# Design review: a minibinder against a CdiI immunity protein

The target was a CdiI immunity protein domain-containing protein from Burkholderiaceae, possibly a single domain of it. Its site spanned helices and adjoining loops, with a mix of hydrophobic, polar and charged side chains.

Target sequence: MPSNHYSQMSLVFRAYFGEDFDLFGGTIPEIVSSYKRDSPREYHHQLIKEIISFMNEHPMDLDDAFKMDYGASFNPKLWGHTTASFLDELKRLLSE

Starting binder, 88 residues: SSKEEAKRSFKKLQRIVKAAKYVPDEEIKKEILKLVVKNIIEIFRKNGLTPEILEVLGKNEVIELLEKIKKIINSKEADILLELVKEV

Computed backbone of the complex, before any changes:
């Protein structure tokens, strides 16, 4: 069984930011807007909490941990971000 | 156009269902799939459940998606919708 407590991160990085991300938008804000339209506010709050928890659990290995879990589907560097800067941007967009 | 939006919306839902099988929490997975069913219904509410719309989306693809969902959640709405789609 996957030990991943991060259900919303799994959905977002495998569907919305996956190989077919352009179905959801052409930019990070557009893709996040698509997720927000499709999801109740409870999921937005859950995703923010998951991101905070994930970053707190990996203070010295964030890039490696993120790549291990989601690297097959999504690479923040291709979007002009470090893992940390991408997750911070995502938290900001989810809070708007 | 309305038909182009319907097709894009349906493709999004197909990708969401594909990703949902990797969601580790079973209750969250079921909630996501219930939302997908509601969104499929909304596509047909806006456009009608007609042979023309089913040709745009792909009738077999709609049936397959609903059948995948039904393997995981028990939804009367999905059951009814599947029967209606097959009859068109």
């Amino acid at each position: 069984m996957p030990s991943n407590h991060y259900s919303q991160m799994s959905l977002v990085f495998r569907a919305y930011f996956g190989e077919d991300f352009d179905l959801f938008g052409g930019t990070i804000p557009e893709i996040v807007s698509s997720y927000k339209r499709d999801s109740p506010r409870e999921y937005h709050h859950q995703l923010i909490k998951e991101i905070i928890s994930f970053m707190n659990e990996h203070p010295m290995d964030l890039d490696d941990a993120f790549k291990m879990d989601y690297g097959a589907s999504f690479n923040p560097k291709l979007w002009g971000h470090t893992t940390a800067s991408f997750l911070d941007e995502l938290k900001r967009l989810l809070s708007e | 156009s309305s038909k182009e939006e319907a097709k894009r919306s349906f493709k999004k839902l197909q990708r969401i269902v594909k990703a949902a099988k990797y969601v580790p929490d079973e209750e969250i997975k079921k909630e996501i799939l219930k939302l997908v069913v509601k969104n499929i219904i909304e596509i047909f509410r806006k456009n009608g459940l007609t042979p023309e719309i089913l040709e745009v989306l792909g009738k077999n693809e709609v049936i397959e998606l609903l059948e995948k969902i039904k393997k995981i959640i028990n939804s009367k709405e999905a059951d009814i919708l599947l029967e209606l789609v097959k009859e068109v």

At the start, the binder's first helix lay against target R14, A15, Y16, D20, L23 and F24. The following loop reached target S7, and the second helix met target L11 and Y43. All structures and binding outcomes here were predicted by computer rather than measured. Each candidate was made from the best design so far, called the parent sequence, and compared with it.

## 1. Position 35

Changing L to K at position 35, in the second helix, gave a loss of predicted affinity. The leucine had only grazed target D38, P40 and Y43, yet the lysine variant could not be placed reliably on the target. Such light contacts did not explain the loss, and the mutation was dropped.

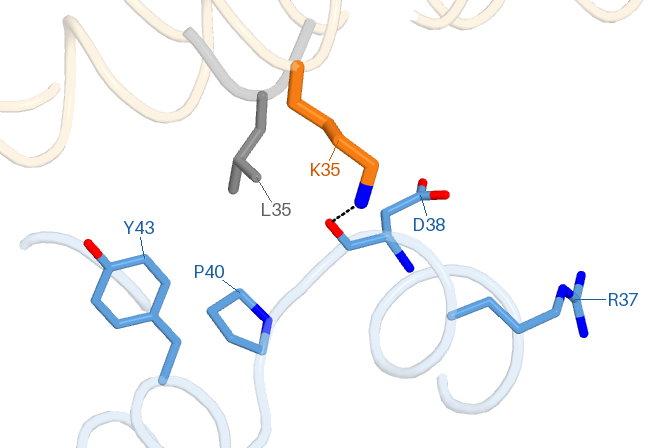
L to K at position 35, with the old side chain gray, the new one orange, and target R37, D38, P40 and Y43 blue. Here and below, any dashes link polar atoms that lie close in one sampled model; the description keeps to bonds found in a majority of the models.

## 2. Position 24

Modelling suggested that P to I at position 24, in the loop, hindered recognition of the target. The proline had rested against target P2, N4 and S7, and without it no dependable binding arrangement emerged. Its rigid ring may have shaped the loop, and it was retained.

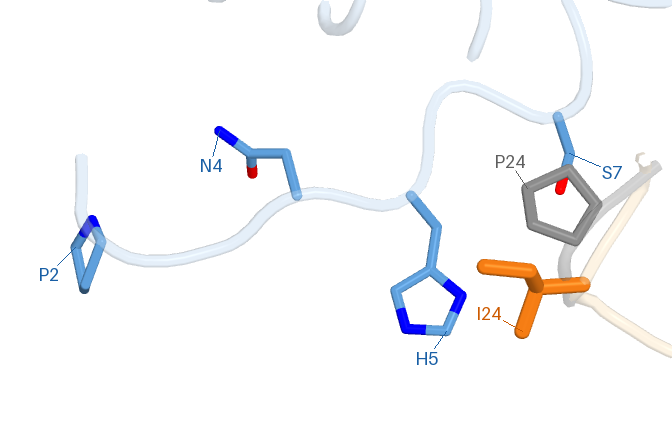
P to I at position 24, with target P2, N4, H5 and S7.

## 3. Positions 16 and 22

Together, I to M at position 16 and Y to I at position 22 were predicted to make the design bind worse. Binder I16, in the first helix, had packed against target Y16 and F24, while loop residue Y22 lay against target R14. The complex became uncertain, neither mutation could be blamed individually, and both were discarded.

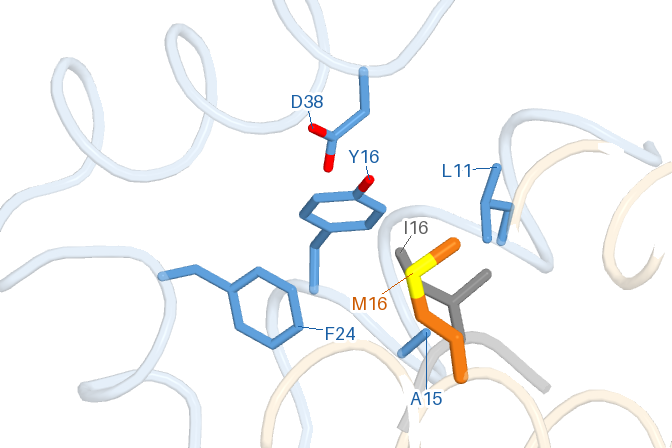
I to M at position 16, with target L11, A15, Y16, F24 and D38.

## 4. Position 3

With K to I at position 3, computed affinity was roughly maintained. Neither side chain, early in the first helix, made lasting contact with the target, which probably accounted for the indifference. The parent sequence stood.

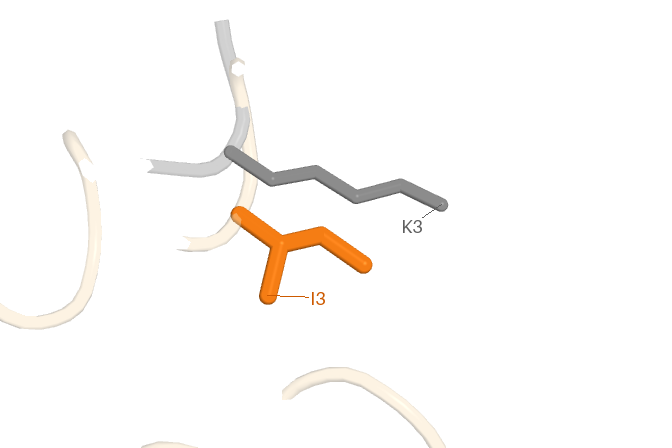
K to I at position 3, with no target residue close enough to draw.

## 5. Position 27

The prediction for E to K at position 27 was stronger binding. Neither residue at this second-helix position engaged the target steadily, so direct contacts offered no explanation. The charge reversal might have suited the site's acidic residues at a distance. This candidate became the parent sequence.

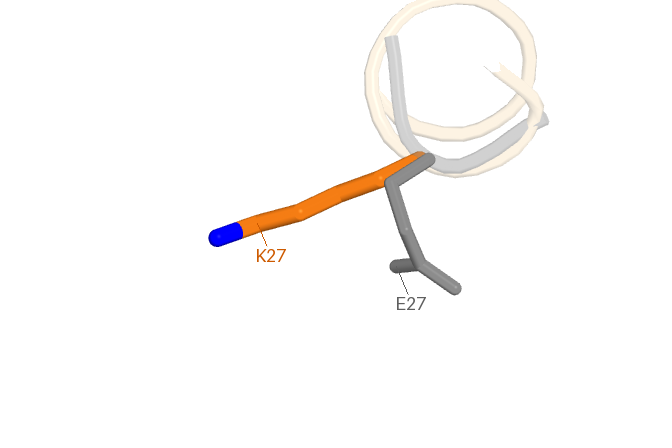
E to K at position 27, with no target residue within drawing range.

## 6. Position 24

The mutation P to Y at position 24 brought a large loss of predicted affinity. Proline had sat against target S7, whereas the tyrosine variant found no convincing fit. As with isoleucine, a larger residue lacking proline's backbone constraint seemed ill suited to this loop. The parent sequence was kept.

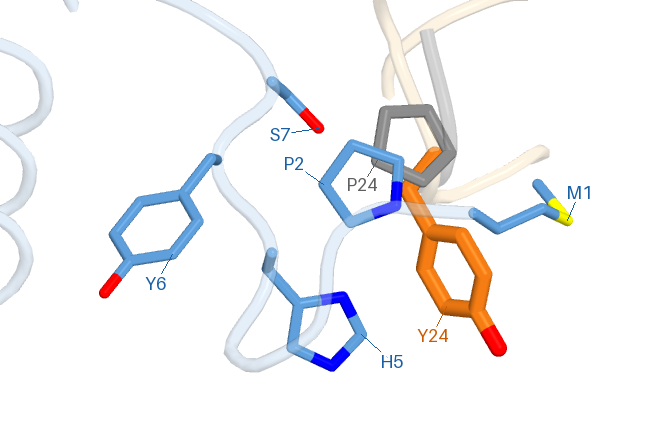
P to Y at position 24, laid onto the parent's pose, with target M1, P2, H5, Y6 and S7.

## 7. Positions 24 and 28

The model suggested that P to D at position 24, with I to Y at position 28, greatly hindered recognition. The loop proline and second-helix isoleucine had both touched target S7, and the variant's placement was unresolved. Lost rigidity or added aromatic bulk could have been responsible. Neither mutation went forward.

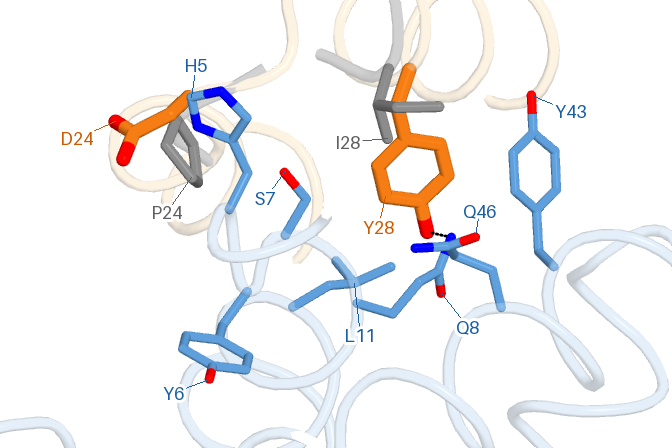
I to Y at position 28 and P to D at position 24, with target residues including S7, Q8, L11 and Y43.

## 8. Position 23

Replacing V with P at position 23 was predicted to make the design bind far worse. The valine had leaned on target S7, and no trustworthy complex was obtained without it. Proline removes a backbone NH and restricts rotation, so it may have distorted the loop. Valine stayed.

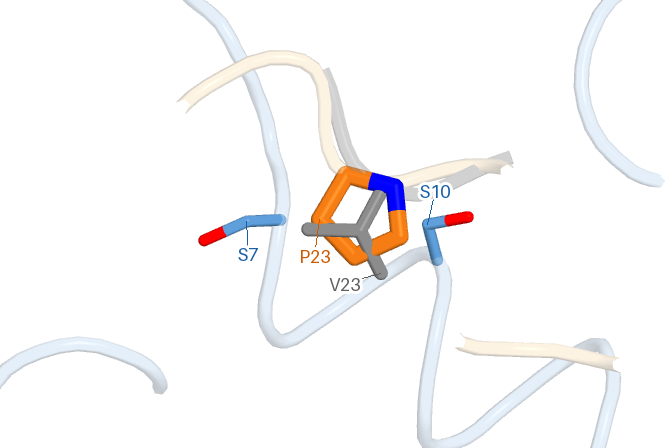
V to P at position 23, with target S7 and S10.

## 9. Positions 29 and 49

After K to A at position 29 and L to F at position 49, modelled affinity improved. Position 29 lay in the second helix and position 49 in a later loop, and neither held onto the target before or after. An effect on the binder's own fold was possible, but the contacts left the gain unexplained. Both mutations entered the parent sequence, their contributions unseparated.

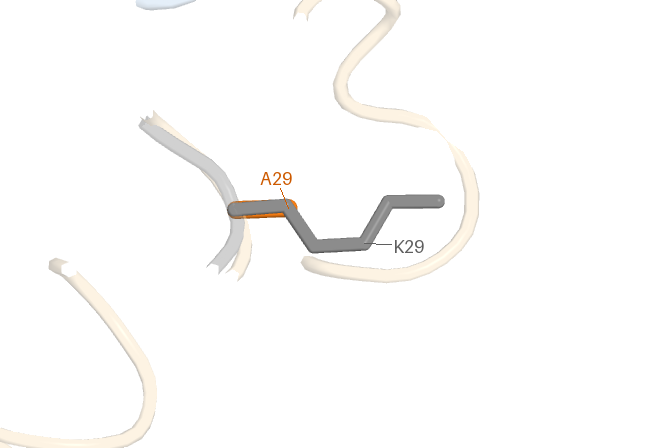
K to A at position 29, with no target residue near enough to show.

## 10. Positions 8 and 23

Much weaker binding was expected from R to L at position 8 with V to H at position 23. Binder R8, in the first helix, had hydrogen-bonded to the backbone of target D22 and L23 and packed against L23, while binder V23 met target S7. The variant had no clear placement. Leucine's inability to make those bonds, or histidine's polar bulk, might have caused this, and the pair was set aside.

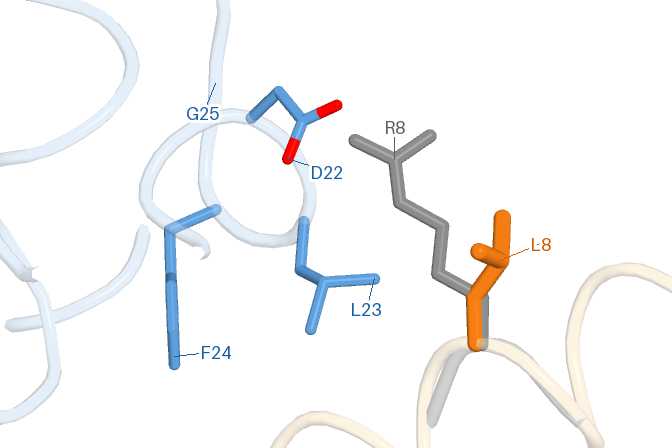
R to L at position 8, laid onto the parent's pose, with target D22, L23, F24 and G25.

## 11. Position 12

Changing K to F at position 12, in the first helix, produced a large loss of predicted affinity. The lysine had packed against target L23 and F24, close to the like charge of target R37. Phenylalanine removed that potential repulsion, yet the complex became unreliable. The position seemed to prefer a flexible chain with a polar tip, and lysine remained.

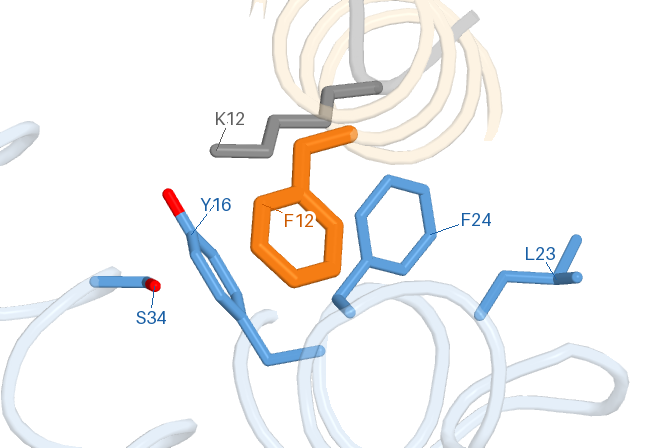
K to F at position 12, with target Y16, L23, F24 and S34.

## 12. Position 35

On the current parent sequence, modelling suggested that L to K at position 35 scarcely affected recognition. Where leucine had brushed target D38, P40 and Y43, lysine hydrogen-bonded to the D38 backbone. Binder R15 also gained packing against target G18, and binder K12 no longer sat near target R37.

These changes brought no net advantage, so the mutation was not kept. The contrast with the first candidate indicated that its effect depended on the rest of the sequence.

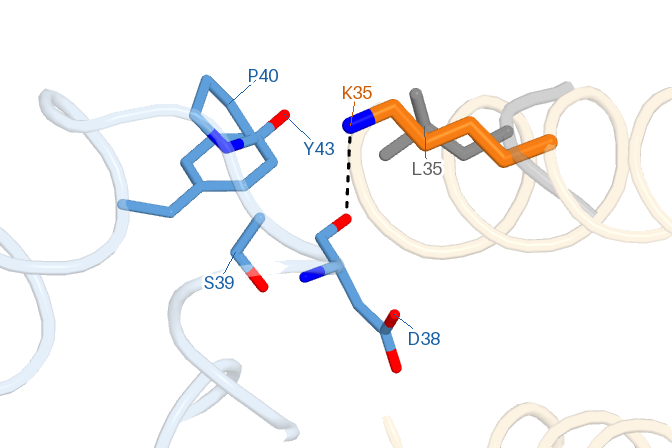
L to K at position 35, with target D38, S39, P40 and Y43.

## 13. Positions 8 and 31

Combining R to F at position 8 with E to I at position 31 was predicted to make the design bind far worse. The hydrophobic replacements could not reproduce the hydrogen bonds from binder R8 to the target's D22 and L23 backbone, or from second-helix E31 to target Y43. Either loss might have explained why no settled complex emerged. Both mutations were rejected.

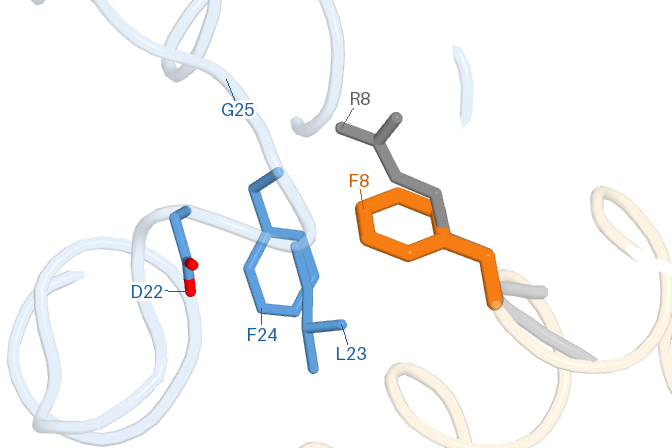
R to F at position 8, laid onto the parent's pose, with target D22, L23, F24 and G25.

## 14. Positions 33 and 88

With L to A at position 33 and V to L at position 88, computed affinity worsened sharply. Neither the second-helix position nor the final residue contacted the target consistently in either design, so the interface gave no explanation. Trimming L33 might have loosened the binder's internal packing, but it was not tested alone. The parent sequence was unchanged.

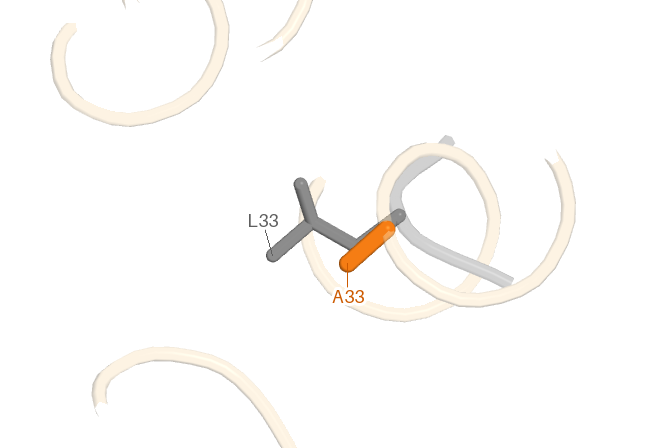
L to A at position 33, with no target residue close enough to appear.

## 15. Positions 11 and 35

The prediction for K to R at position 11 with L to K at position 35 was much stronger binding. In the first helix, R11 preserved the lysine's packing against target L23 and added a salt bridge to target D20. Binder K35 packed against target D38, which leucine had only skimmed.

Nearby contacts shifted too. Binder K12 left target L23, packed against target Y16 and D38, and hydrogen-bonded to target S34. Binder R8 lost its bond to the target D22 backbone, and binder R15 stopped packing against target D20 while keeping their salt bridge.

Because K35 alone had made little difference to this parent sequence, R11 probably drove the gain, by itself or in cooperation with K35. Arginine's longer reach and broad charged head plausibly suited the aspartate. Both mutations were carried forward.

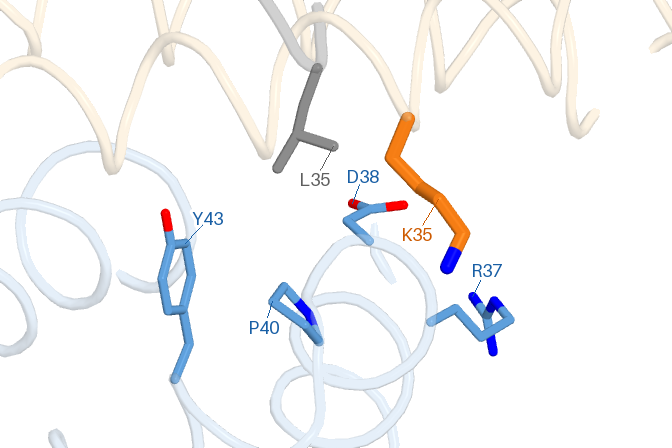
L to K at position 35, with target R37, D38, P40 and Y43.

## 16. Positions 15 and 37

The pairing of R to Y at position 15 and V to I at position 37 gave a large loss of predicted affinity. Besides its salt bridge to target D20, first-helix R15 had hydrogen-bonded to the backbone of target R14 and A15 and packed against target A15, G18 and F24. Binder V37, in the second helix, had no persistent target contact. Losing the arginine was therefore the likelier, though unproven, reason the variant could not be positioned with confidence. Neither mutation was kept.

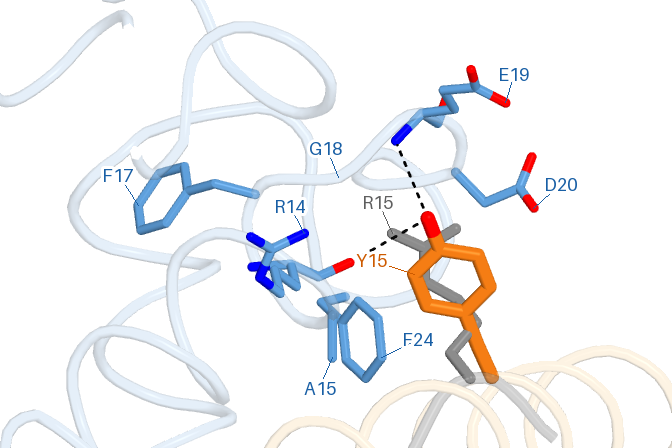
R to Y at position 15, with target residues including R14, A15, G18, D20 and F24.

## 17. Positions 11 and 27

The model suggested that R to K at position 11, with K to S at position 27, severely hindered recognition. Binder K11 still touched target L23 but lacked the salt bridge to target D20. Binder K27 had by now acquired a backbone hydrogen bond to target Y43, which S27 did not retain.

Binder K12 also gave up its packing against target Y16 and D38 and its bond to S34, returning to L23. The earlier contacts of binder R8 with target D22 and binder R15 with target D20 reappeared. This reversal supported a role for R11 in organizing the interface, although S27 may have shared the blame. The parent sequence stood.

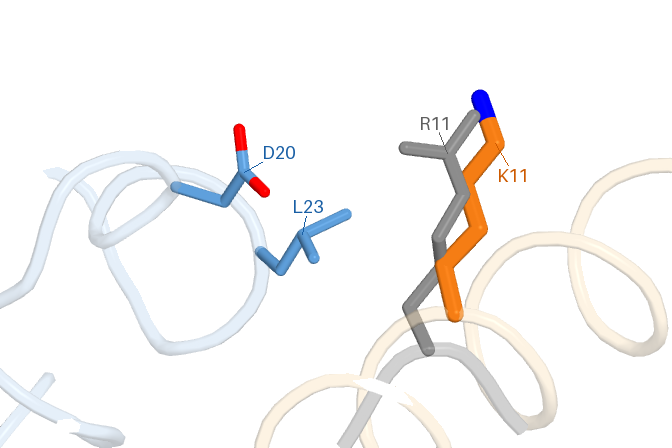
R to K at position 11, with target D20 and L23.

## The resulting design

Candidate 15 was the best overall, with far better predicted binding than the start. It carried K to R at position 11, E to K at position 27, K to A at position 29, L to K at position 35 and L to F at position 49.

Final sequence: SSKEEAKRSFRKLQRIVKAAKYVPDEKIAKEILKKVVKNIIEIFRKNGFTPEILEVLGKNEVIELLEKIKKIINSKEADILLELVKEV

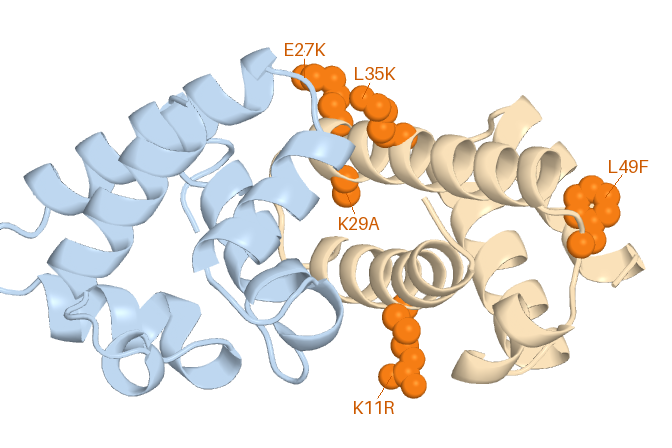
The whole final complex, with the target pale blue, the binder pale orange and side chains that differ from the start as orange spheres.

## What this target wanted from a binder

The predictions favored long, positively charged side chains along the binder's first helix. In the confidently modelled final complex, R11 and R15 formed salt bridges with target D20, K12 paired with target D38 and bonded to target S34, and R8 rested against target L23. Every candidate with an aromatic or aliphatic replacement at position 8, 12 or 15 fared far worse, though only position 12 was tested alone.

They also favored keeping compact, nonpolar V23 and P24 in the loop against target S7, with binder I28 and I32 covering target L11 and Y43. Bulkier residues at position 24 and proline at position 23 were changes to avoid. Paired mutations gave weaker grounds for preserving binder I16, Y22, E31 and L33.

At the margins, the predictions favored lysine over glutamate at binder position 27, and A29 with F49 as a pair, for reasons the contacts did not reveal. Binder K35, beside target D38, was favored only in company with R11.